Designing a nanobody against a bacterial DUF4387 protein

The site on this bacterial DUF4387 domain-containing protein posed a problem of mixed chemistry. Aromatic rings and prolines, which favor close nonpolar packing, lay beside charged and polar groups, which are costly to bury without a partner. A binder had to accommodate both.

The target sequence was: MATIYQTAKYIRSKSAGPFWFTIDIFCDGPERFAEFKNSKNIRAETFARIYGAEPDQVKLFFVPDINVIKISIPRKNPQGYRYEKDMHGGQQYTLILDVEL

The starting binder, a nanobody, was: QVQLQESGGGLVEAGGSLRLSCLGSGLISDLLAVGWFRQAPGKEREFVASIMKIGGRTNYADSVKGRFTISRDNAKNTVYLQMSSLKPEDTAVYYCAGAEDIFRDVWGQGTQVTVSS

In silico complex, binder last:
Amino acid sequence: MATIYQTAKYIRSKSAGPFWFTIDIFCDGPERFAEFKNSKNIRAETFARIYGAEPDQVKLFFVPDINVIKISIPRKNPQGYRYEKDMHGGQQYTLILDVEL
Amino acid sequence: QVQLQESGGGLVEAGGSLRLSCLGSGLISDLLAVGWFRQAPGKEREFVASIMKIGGRTNYADSVKGRFTISRDNAKNTVYLQMSSLKPEDTAVYYCAGAEDIFRDVWGQGTQVTVSS
Repeated sequence: MATIYQTAKYIRSKSAGPFWFTIDIFCDGPERFAEFKNSKNIRAETFARIYGAEPDQVKLFFVPDINVIKISIPRKNPQGYRYEKDMHGGQQYTLILDVEL
Repeated sequence: QVQLQESGGGLVEAGGSLRLSCLGSGLISDLLAVGWFRQAPGKEREFVASIMKIGGRTNYADSVKGRFTISRDNAKNTVYLQMSSLKPEDTAVYYCAGAEDIFRDVWGQGTQVTVSS
């Protein structure tokens, strides 16, 4: 069973305002994209559990024109407080790398 | 489009209490999240507290846990920050912010809180 890390071309996360961050999963072509789209594990509930959010607070956007999956996740600690080491959300994606498709 | 307006700031002695209000021009219950942030002179804006639309989950900065409480009153279209046991280091301009969606935020103008020793 392939993981997100093994299947994606590139993965990035970033802040989306003070309340959310996003993870972008870039796929190398439509076949790789379809593996994400058809996976039973690439869904809001999976990422909500990983990040301690409710499933209906997580949004997945499948963008076939550019072979990207975008995941919007509420920040547990909104931007700017001192113990959050990743103010820009750039390291949040590391928690999803081992998720199996 | 929702607009946010803070009120309730002022001068208070250390150990005292204040309640800040964040009133919306549109329905605050439509915002995905509402939060309070503060900025002291010469410092960066910092998170204070937030409340999520779904589930009503609250979060607090460590420096205010146990002293501040965020709440929402949908009937009054208002989010409150109840501040207790105030310290001089709580002195700041307090801002209300809300998420209209995952890509768009609205911010209030700010209300000054000054805590004297």

All structures and outcomes here came from a prediction model and may not reflect real binding. Residues are numbered sequentially along each chain, without antibody numbering. Every swap was made in the binder, on the best design so far, called the baseline.

At the start, the binder's framework residues Phe37 and Trp107 lay against target Pro18, and its Phe47 against target Pro78 and Tyr81. Of the three binding loops, CDR1 and CDR3 met target Phe19 and Trp20, while CDR2 reached target Asp56 and Gln57.

The first design carried p.Asp105Gln in CDR3, where the aspartate had packed on target Pro18. Predicted binding was preserved, and the baseline stayed. Glutamine made the same contact, suggesting that removing the charge was not enough to help.

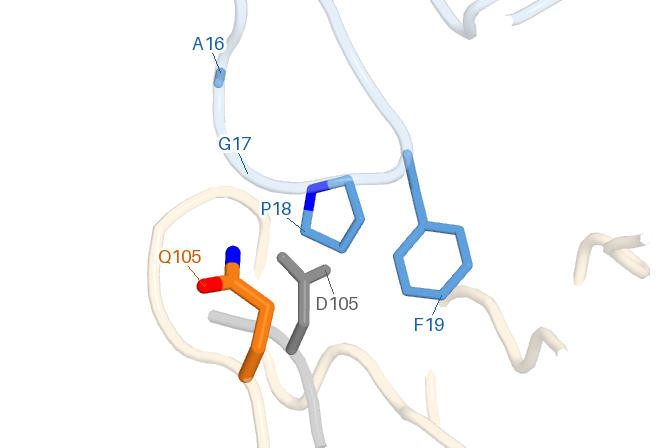
The p.Asp105Gln swap near target Pro18 and Phe19, with the old side chain gray, the new one orange and target residues blue. Throughout, dashed lines are the polar contacts of just the one model drawn; some don't hold up in repeat predictions, and the text doesn't count them.

The next design combined p.Arg57Asn, p.Gly98Asn and p.Ile102Pro. In CDR2, Arg57 had hydrogen-bonded to the backbone of target Gly52; in CDR3, Gly98 had grazed target Phe19, and Ile102 had packed on target Trp20, Phe61 and Ser72. Modelled binding got worse, and the swaps were dropped. No reliable pose emerged, though proline could have distorted CDR3.

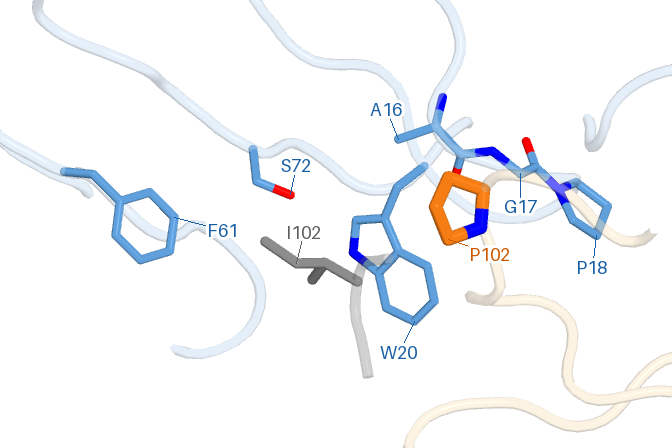
The p.Ile102Pro swap, laid onto the earlier pose, near target Trp20, Phe61 and Ser72.

Another design brought together p.Gly35Asp, p.Ile102Val and p.Asp105Ser. Gly35 in CDR1 had brushed target Phe19, Ile102 had rested on target Trp20, Phe61 and Ser72, and Asp105 on target Pro18. With these swaps, the complex was predicted to be less stable, so the baseline held. The binder's placement was uncertain. A charge beside the phenylalanine ring was one possible cause among the three changes.

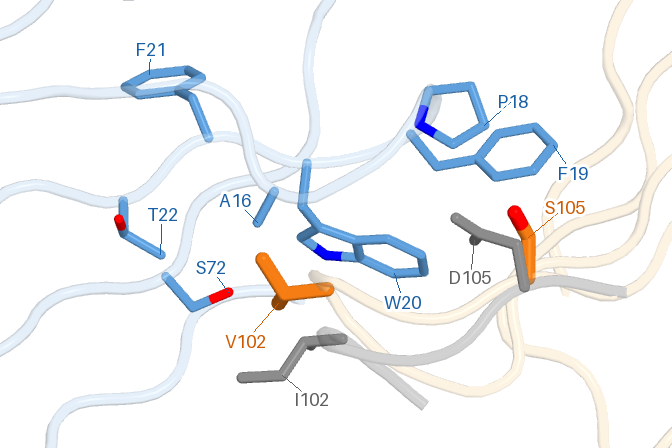
The p.Ile102Val and p.Asp105Ser swaps, laid onto the earlier pose, near target Pro18, Trp20 and Ser72.

Then came p.Ala33Pro, p.Ile54Asn and p.Ile102Met, one in each loop. Ala33 had packed on target Phe19 and Trp20, and Ile102 on target Trp20, Phe61 and Ser72. Ile54 had lain against target Asp56, with a backbone hydrogen bond to target Gln57. The variant showed reduced predicted binding and was set aside. Without a dependable structure, the loss could not be traced.

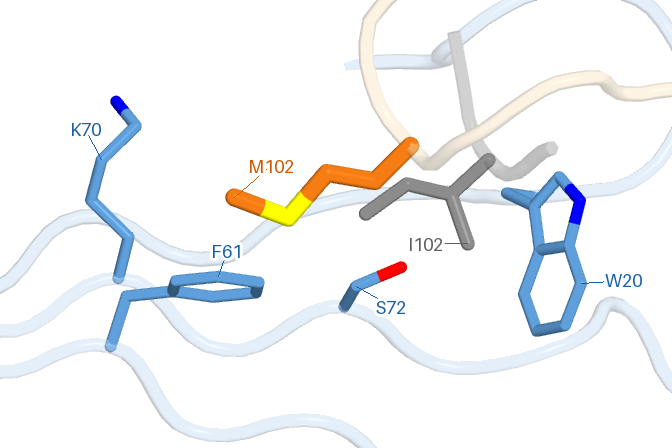
The p.Ile102Met swap near target Trp20, Phe61 and Ser72.

The single swap p.Asp105Thr again replaced the aspartate on target Pro18. The prediction placed it above the baseline, and it was carried forward. Threonine kept that contact. Elsewhere, binder Ser50, Met52 and Phe103 gained packing on target Phe19, Trp20 and Ala16, respectively, while Ile102 left target Phe61. Since neutral glutamine had not helped, threonine's compact, branched shape probably mattered.

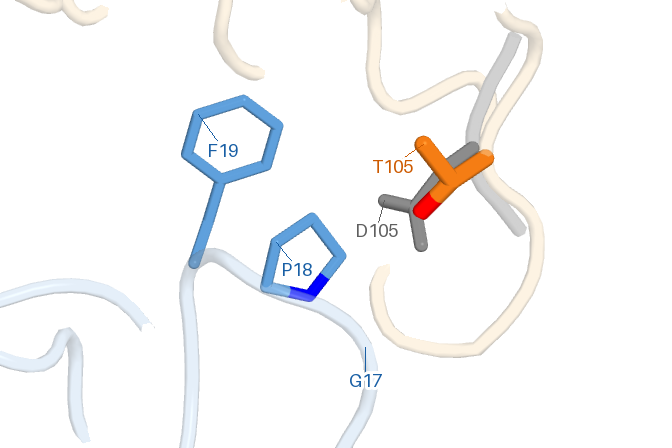
The p.Asp105Thr swap near target Gly17, Pro18 and Phe19.

A design with p.Leu32Phe, p.Ala33Phe and p.Ala97Pro followed. In CDR1, Leu32 had packed on target Trp20, and Ala33 on target Phe19 and Trp20; Ala97 in CDR3 had only skimmed target Phe19. Predicted binding was severely impaired, and the design was discarded. The model found no convincing pose. Added rings may have crowded the target's own, although the proline could also have been responsible.

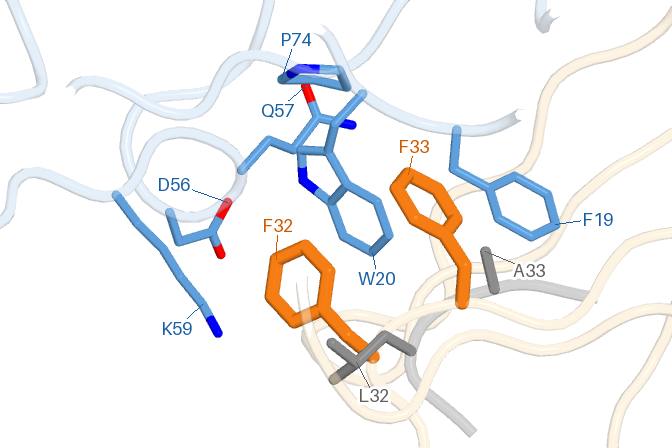
The p.Ala33Phe and p.Leu32Phe swaps near target Phe19, Trp20 and Gln57.

Next, p.Leu32Phe was joined by p.Ser50Asn and p.Ala99Pro. Leu32 had contacted target Trp20, Ser50 target Phe19, and Ala99 both rings. For this combination, computed binding got worse, leaving the baseline in place. The pose was unresolved, and because p.Leu32Phe was never tried alone, its share of the loss remained unknown.

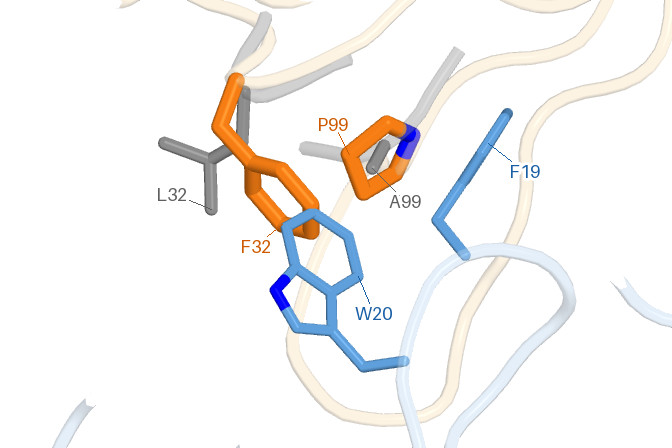
The p.Leu32Phe and p.Ala99Pro swaps, laid onto the earlier pose, near target Phe19 and Trp20.

In CDR2, p.Ser50Val replaced the serine that packed on target Phe19. Once the binder acquired it, the complex was expected to be more stable, and this became the baseline. Valine touched both Phe19 and Pro78 of the target, and binder Asn59 gained a hydrogen bond to target Asn77. A small hydrocarbon side chain probably filled the space between these nonpolar rings better than a hydroxyl had.

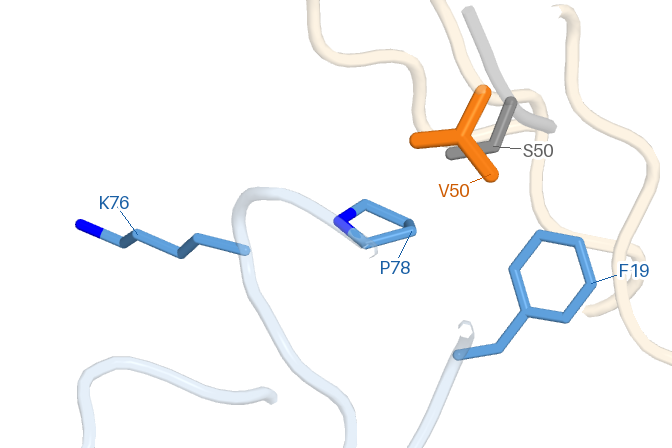
The p.Ser50Val swap near target Phe19, Lys76 and Pro78.

The following design held p.Val50Ile, p.Ile102Leu and p.Thr105Phe. Val50 had sat against target Phe19 and Pro78, Ile102 against target Trp20 and Ser72, and Thr105 against target Pro18. This variant showed greatly reduced binding in the model and was not kept. No trustworthy complex formed. The extra bulk at binder positions 50 and 105 may have exceeded the room available.

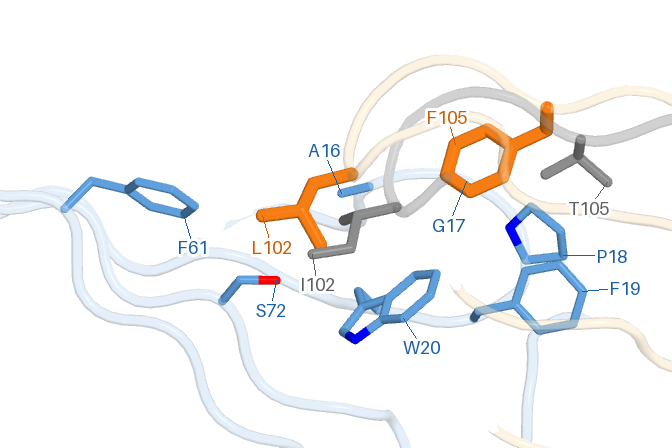
The p.Ile102Leu and p.Thr105Phe swaps near target Pro18, Trp20 and Ser72.

On its own, p.Gly98Asp changed a glycine in slight contact with target Phe19. Predicted binding fell far below the baseline, and glycine stayed. There was no reliable pose to inspect. Aspartate may have put an unpaired charge beside the ring, or CDR3 may have needed a backbone shape that glycine adopts most easily.

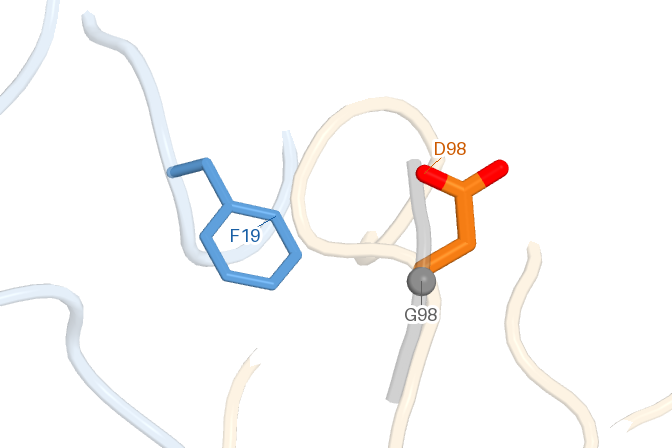
The p.Gly98Asp swap, laid onto the earlier pose, near target Phe19.

With p.Ile102Ser, the binder exchanged the isoleucine resting on target Trp20 and Ser72. Modelled binding was impaired, so the swap was rejected. Serine still touched target Trp20 and now hydrogen-bonded to target Ser72. However, binder Phe103 lost target Ala16 and Thr22, and binder Glu44 lost a salt bridge to target Lys85. The new bond apparently did not repay a smaller side chain and the contacts lost elsewhere.

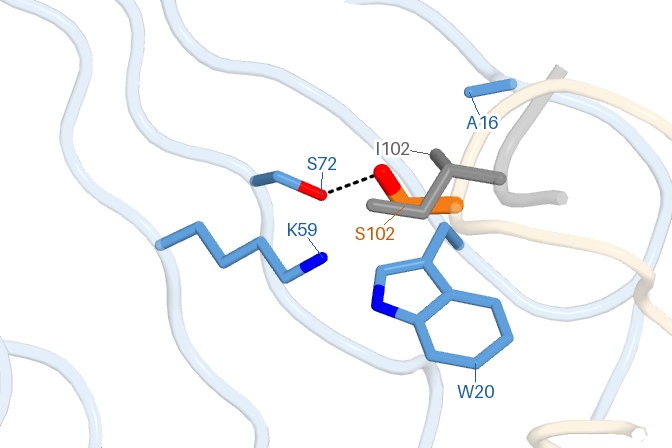
The p.Ile102Ser swap near target Trp20, Lys59 and Ser72.

The same p.Ile102Ser was then combined with p.Leu32Gly and p.Asp101Tyr. Ile102 had packed on target Trp20 and Ser72, Leu32 had packed on that tryptophan, and Asp101 had grazed it. Here predicted binding got worse, and nothing was retained. Tyr101 packed on target Trp20 and Lys59 and made a backbone hydrogen bond to Trp20, but Gly32 scarcely reached that ring, and Ser102 kept only its bond to target Ser72. Binder Arg57 gained a salt bridge to target Glu54, Phe103 moved from target Ala16 and Thr22 to Phe61, and Phe47 lost target Asn77. The lost packing may have outweighed the gains.

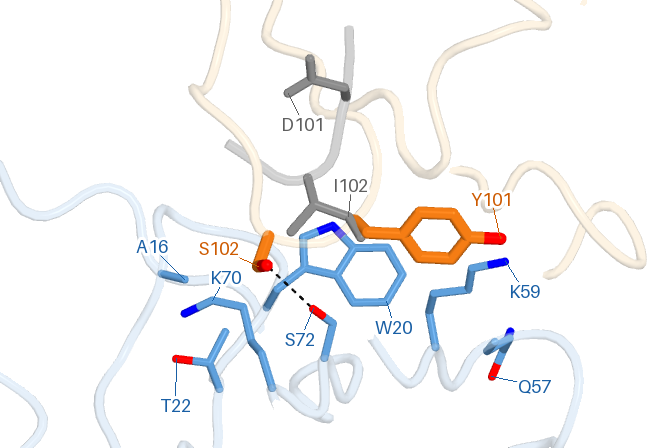
The p.Ile102Ser and p.Asp101Tyr swaps near target Trp20, Lys59 and Ser72.

Another design carried p.Val34Ala, p.Gly35Pro and p.Thr105Ile. Val34 and Gly35 had lightly touched target Phe19, while Thr105 had packed on target Pro18. With these changes, the computed complex was much less stable, and the baseline stood. The binder could not be placed with confidence. Proline may have disturbed the fold around CDR1, so isoleucine could not be judged separately.

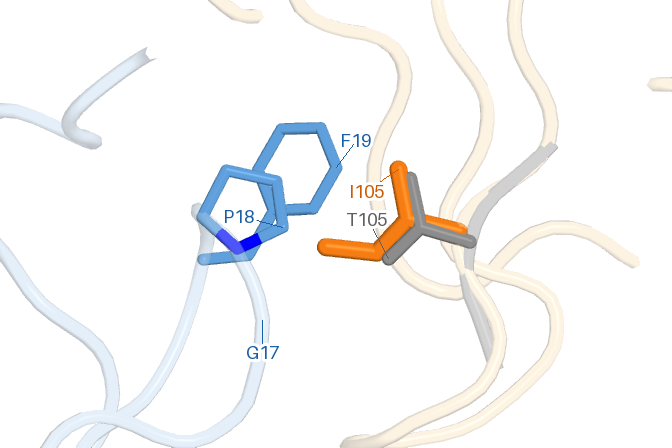
The p.Thr105Ile swap, laid onto the earlier pose, near target Pro18 and Phe19.

The swaps p.Ala33Val, p.Gly35Trp and p.Arg57Asn came next. Ala33 had packed on target Phe19, Gly35 had brushed it, and Arg57 had hydrogen-bonded to the backbone of target Gly52. The variant showed sharply reduced predicted binding and was abandoned. Its pose was uncertain, with crowding around the phenylalanine a plausible but unproven cause.

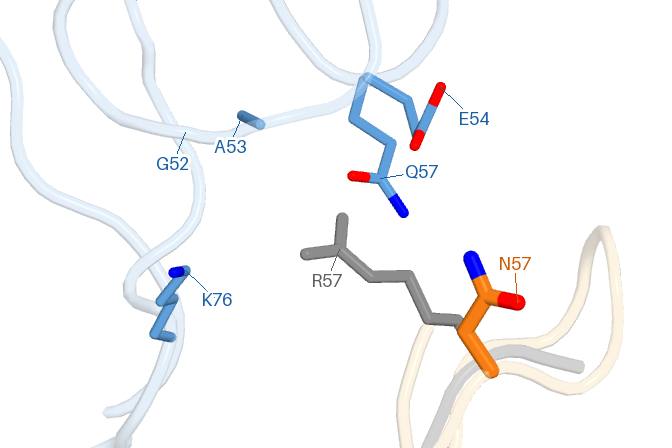
The p.Arg57Asn swap, laid onto the earlier pose, near target Gly52, Glu54 and Gln57.

Alone, p.Ala33Trp replaced the alanine against target Phe19. The model ranked it far below the baseline, and it went no further. No credible pose was found. The large indole ring probably could not fit where a methyl group had sat, consistent with the earlier losses in designs that enlarged this position.

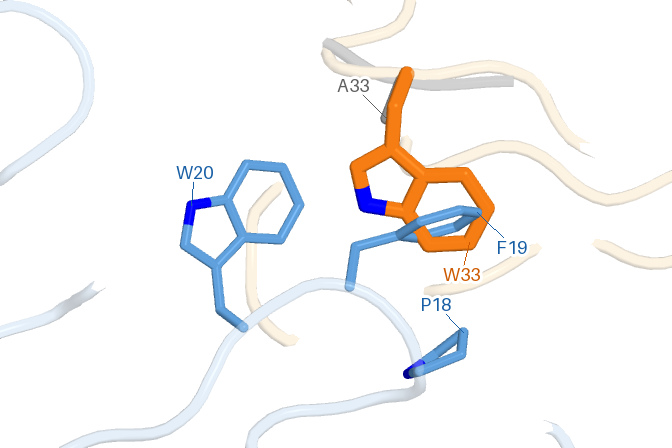
The p.Ala33Trp swap, laid onto the earlier pose, near target Pro18, Phe19 and Trp20.

A further design combined p.Gly56Pro, p.Asn59Arg and p.Ile102His. In CDR2, Gly56 had made no consistent target contact, while Asn59 had hydrogen-bonded to target Asn77 and the backbone of target Lys76. Ile102 had packed on target Trp20 and Ser72. Predicted binding was improved, and all three swaps entered the baseline.

Pro56 likewise made no lasting contact. Arg59 kept the backbone bond and packed on target Lys76, but lost the bond to Asn77. His102 packed on target Trp20, Lys59, Phe61 and Ser72 and hydrogen-bonded to that serine, while binder Phe103 moved from target Ala16 and Thr22 to Phe61 and Lys70. Histidine plausibly supplied both packing and polarity, though this design could not separate its effect from the others.

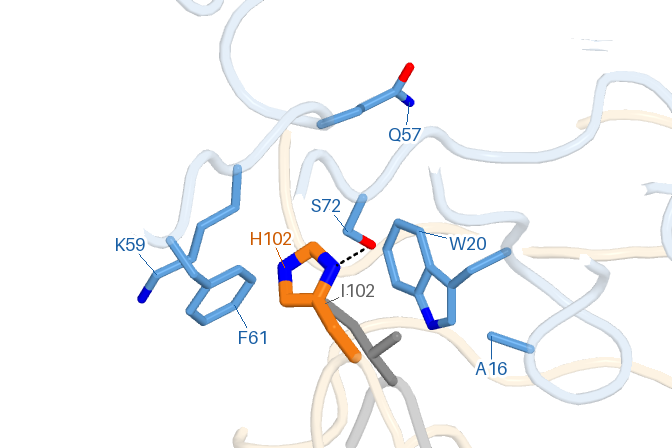
The p.Ile102His swap near target Trp20, Lys59, Phe61 and Ser72.

Then p.Arg57His, p.Arg59Asp and p.Ala97Ile were tried together. By now Arg57 packed on target Glu54 and formed a salt bridge with target Asp56; Arg59 held target Lys76, and Ala97 touched target Phe19. In this case, expected binding got much worse, and the baseline was unchanged. No dependable pose remained. Losing positive charge near the target's acidic residues could have contributed, as could added bulk beside its phenylalanine.

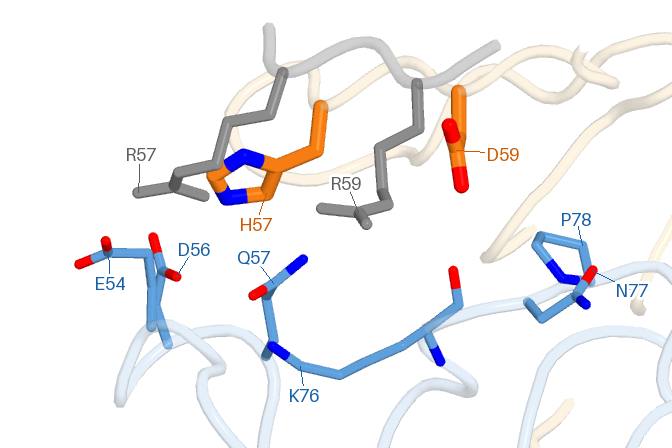
The p.Arg57His and p.Arg59Asp swaps near target Glu54, Asp56 and Lys76.

The next design carried p.Ala33Ser, p.Met52Ser and p.Arg59Asn. Ala33 had packed on target Phe19, Met52 on target Trp20, and Arg59 on target Lys76, whose backbone it also hydrogen-bonded. With this set, the complex was predicted to be more stable, and it became the baseline. Ser33 kept the Phe19 contact and hydrogen-bonded to target Gln57, as did the backbone of binder Leu32. Ser52 only grazed that glutamine, while the restored Asn59 bonded to target Asn77 and the Lys76 backbone. The added hydrogen bonds may have offset methionine's lost packing, but no swap could be credited individually.

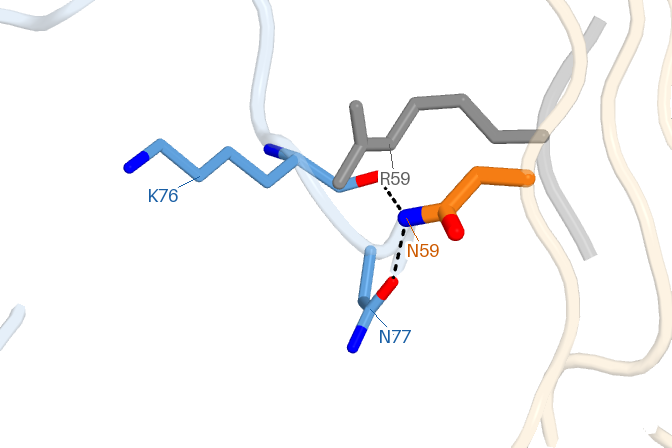
The p.Arg59Asn swap near target Lys76 and Asn77.

The swap p.His102Phe replaced the histidine that packed on target Trp20, Lys59, Phe61 and Ser72 and hydrogen-bonded to the serine. The variant showed greatly reduced predicted binding, and histidine stayed. Phenylalanine kept all that packing and added target Gln57, but could not form the hydrogen bond. With serine also having fallen short, this position seemed to favor packing and a polar partner together.

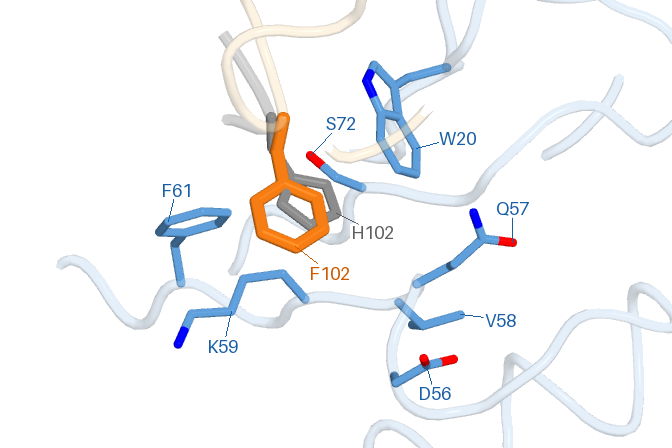
The p.His102Phe swap near target Trp20, Lys59, Phe61 and Ser72.

The best design overall therefore carried p.Ala33Ser, p.Ser50Val, p.Met52Ser, p.Gly56Pro, p.Ile102His and p.Asp105Thr. Its predicted binding was far better than that of the start, although the modelled interface was only moderately confident.

Its sequence was: QVQLQESGGGLVEAGGSLRLSCLGSGLISDLLSVGWFRQAPGKEREFVAVISKIGPRTNYADSVKGRFTISRDNAKNTVYLQMSSLKPEDTAVYYCAGAEDHFRTVWGQGTQVTVSS

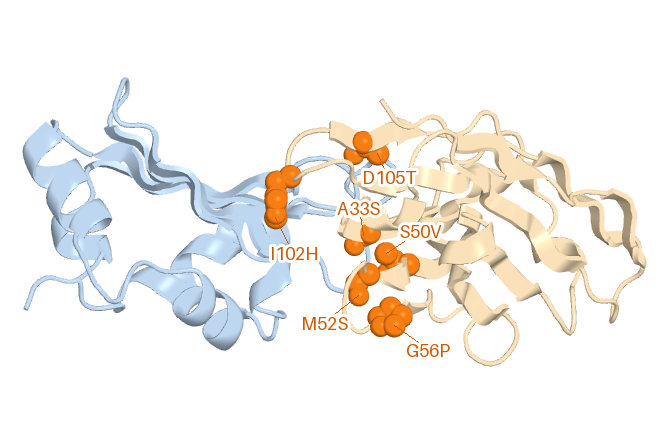
The whole final complex, with the target pale blue, the binder pale orange and side chains that differ from the start shown as orange spheres.

The predictions favored a close fit around target Pro18, Phe19, Trp20 and Pro78. Binder Phe37, Phe47 and Trp107 supplied aromatic framework packing, Leu32 covered the tryptophan, and Ala97 and Ala99 lay against the phenylalanine. Single swaps supported compact, branched side chains at two binder positions: valine at 50 and threonine at 105.

Around that center, the predictions favored matched polar groups. Binder His102 offered target Ser72 a hydrogen bond while packing on the neighboring rings. With less direct evidence, the model also favored binder Ser33 facing target Gln57, Asn59 facing target Lys76 and Asn77, and a positive Arg57 facing target Glu54 and Asp56.

The predictions argued most clearly against a bulky residue at binder position 33, aspartate at 98, and either serine or phenylalanine at 102. Replacing Gly35, or putting proline in CDR1 or CDR3, also accompanied predicted losses, though only alongside other swaps.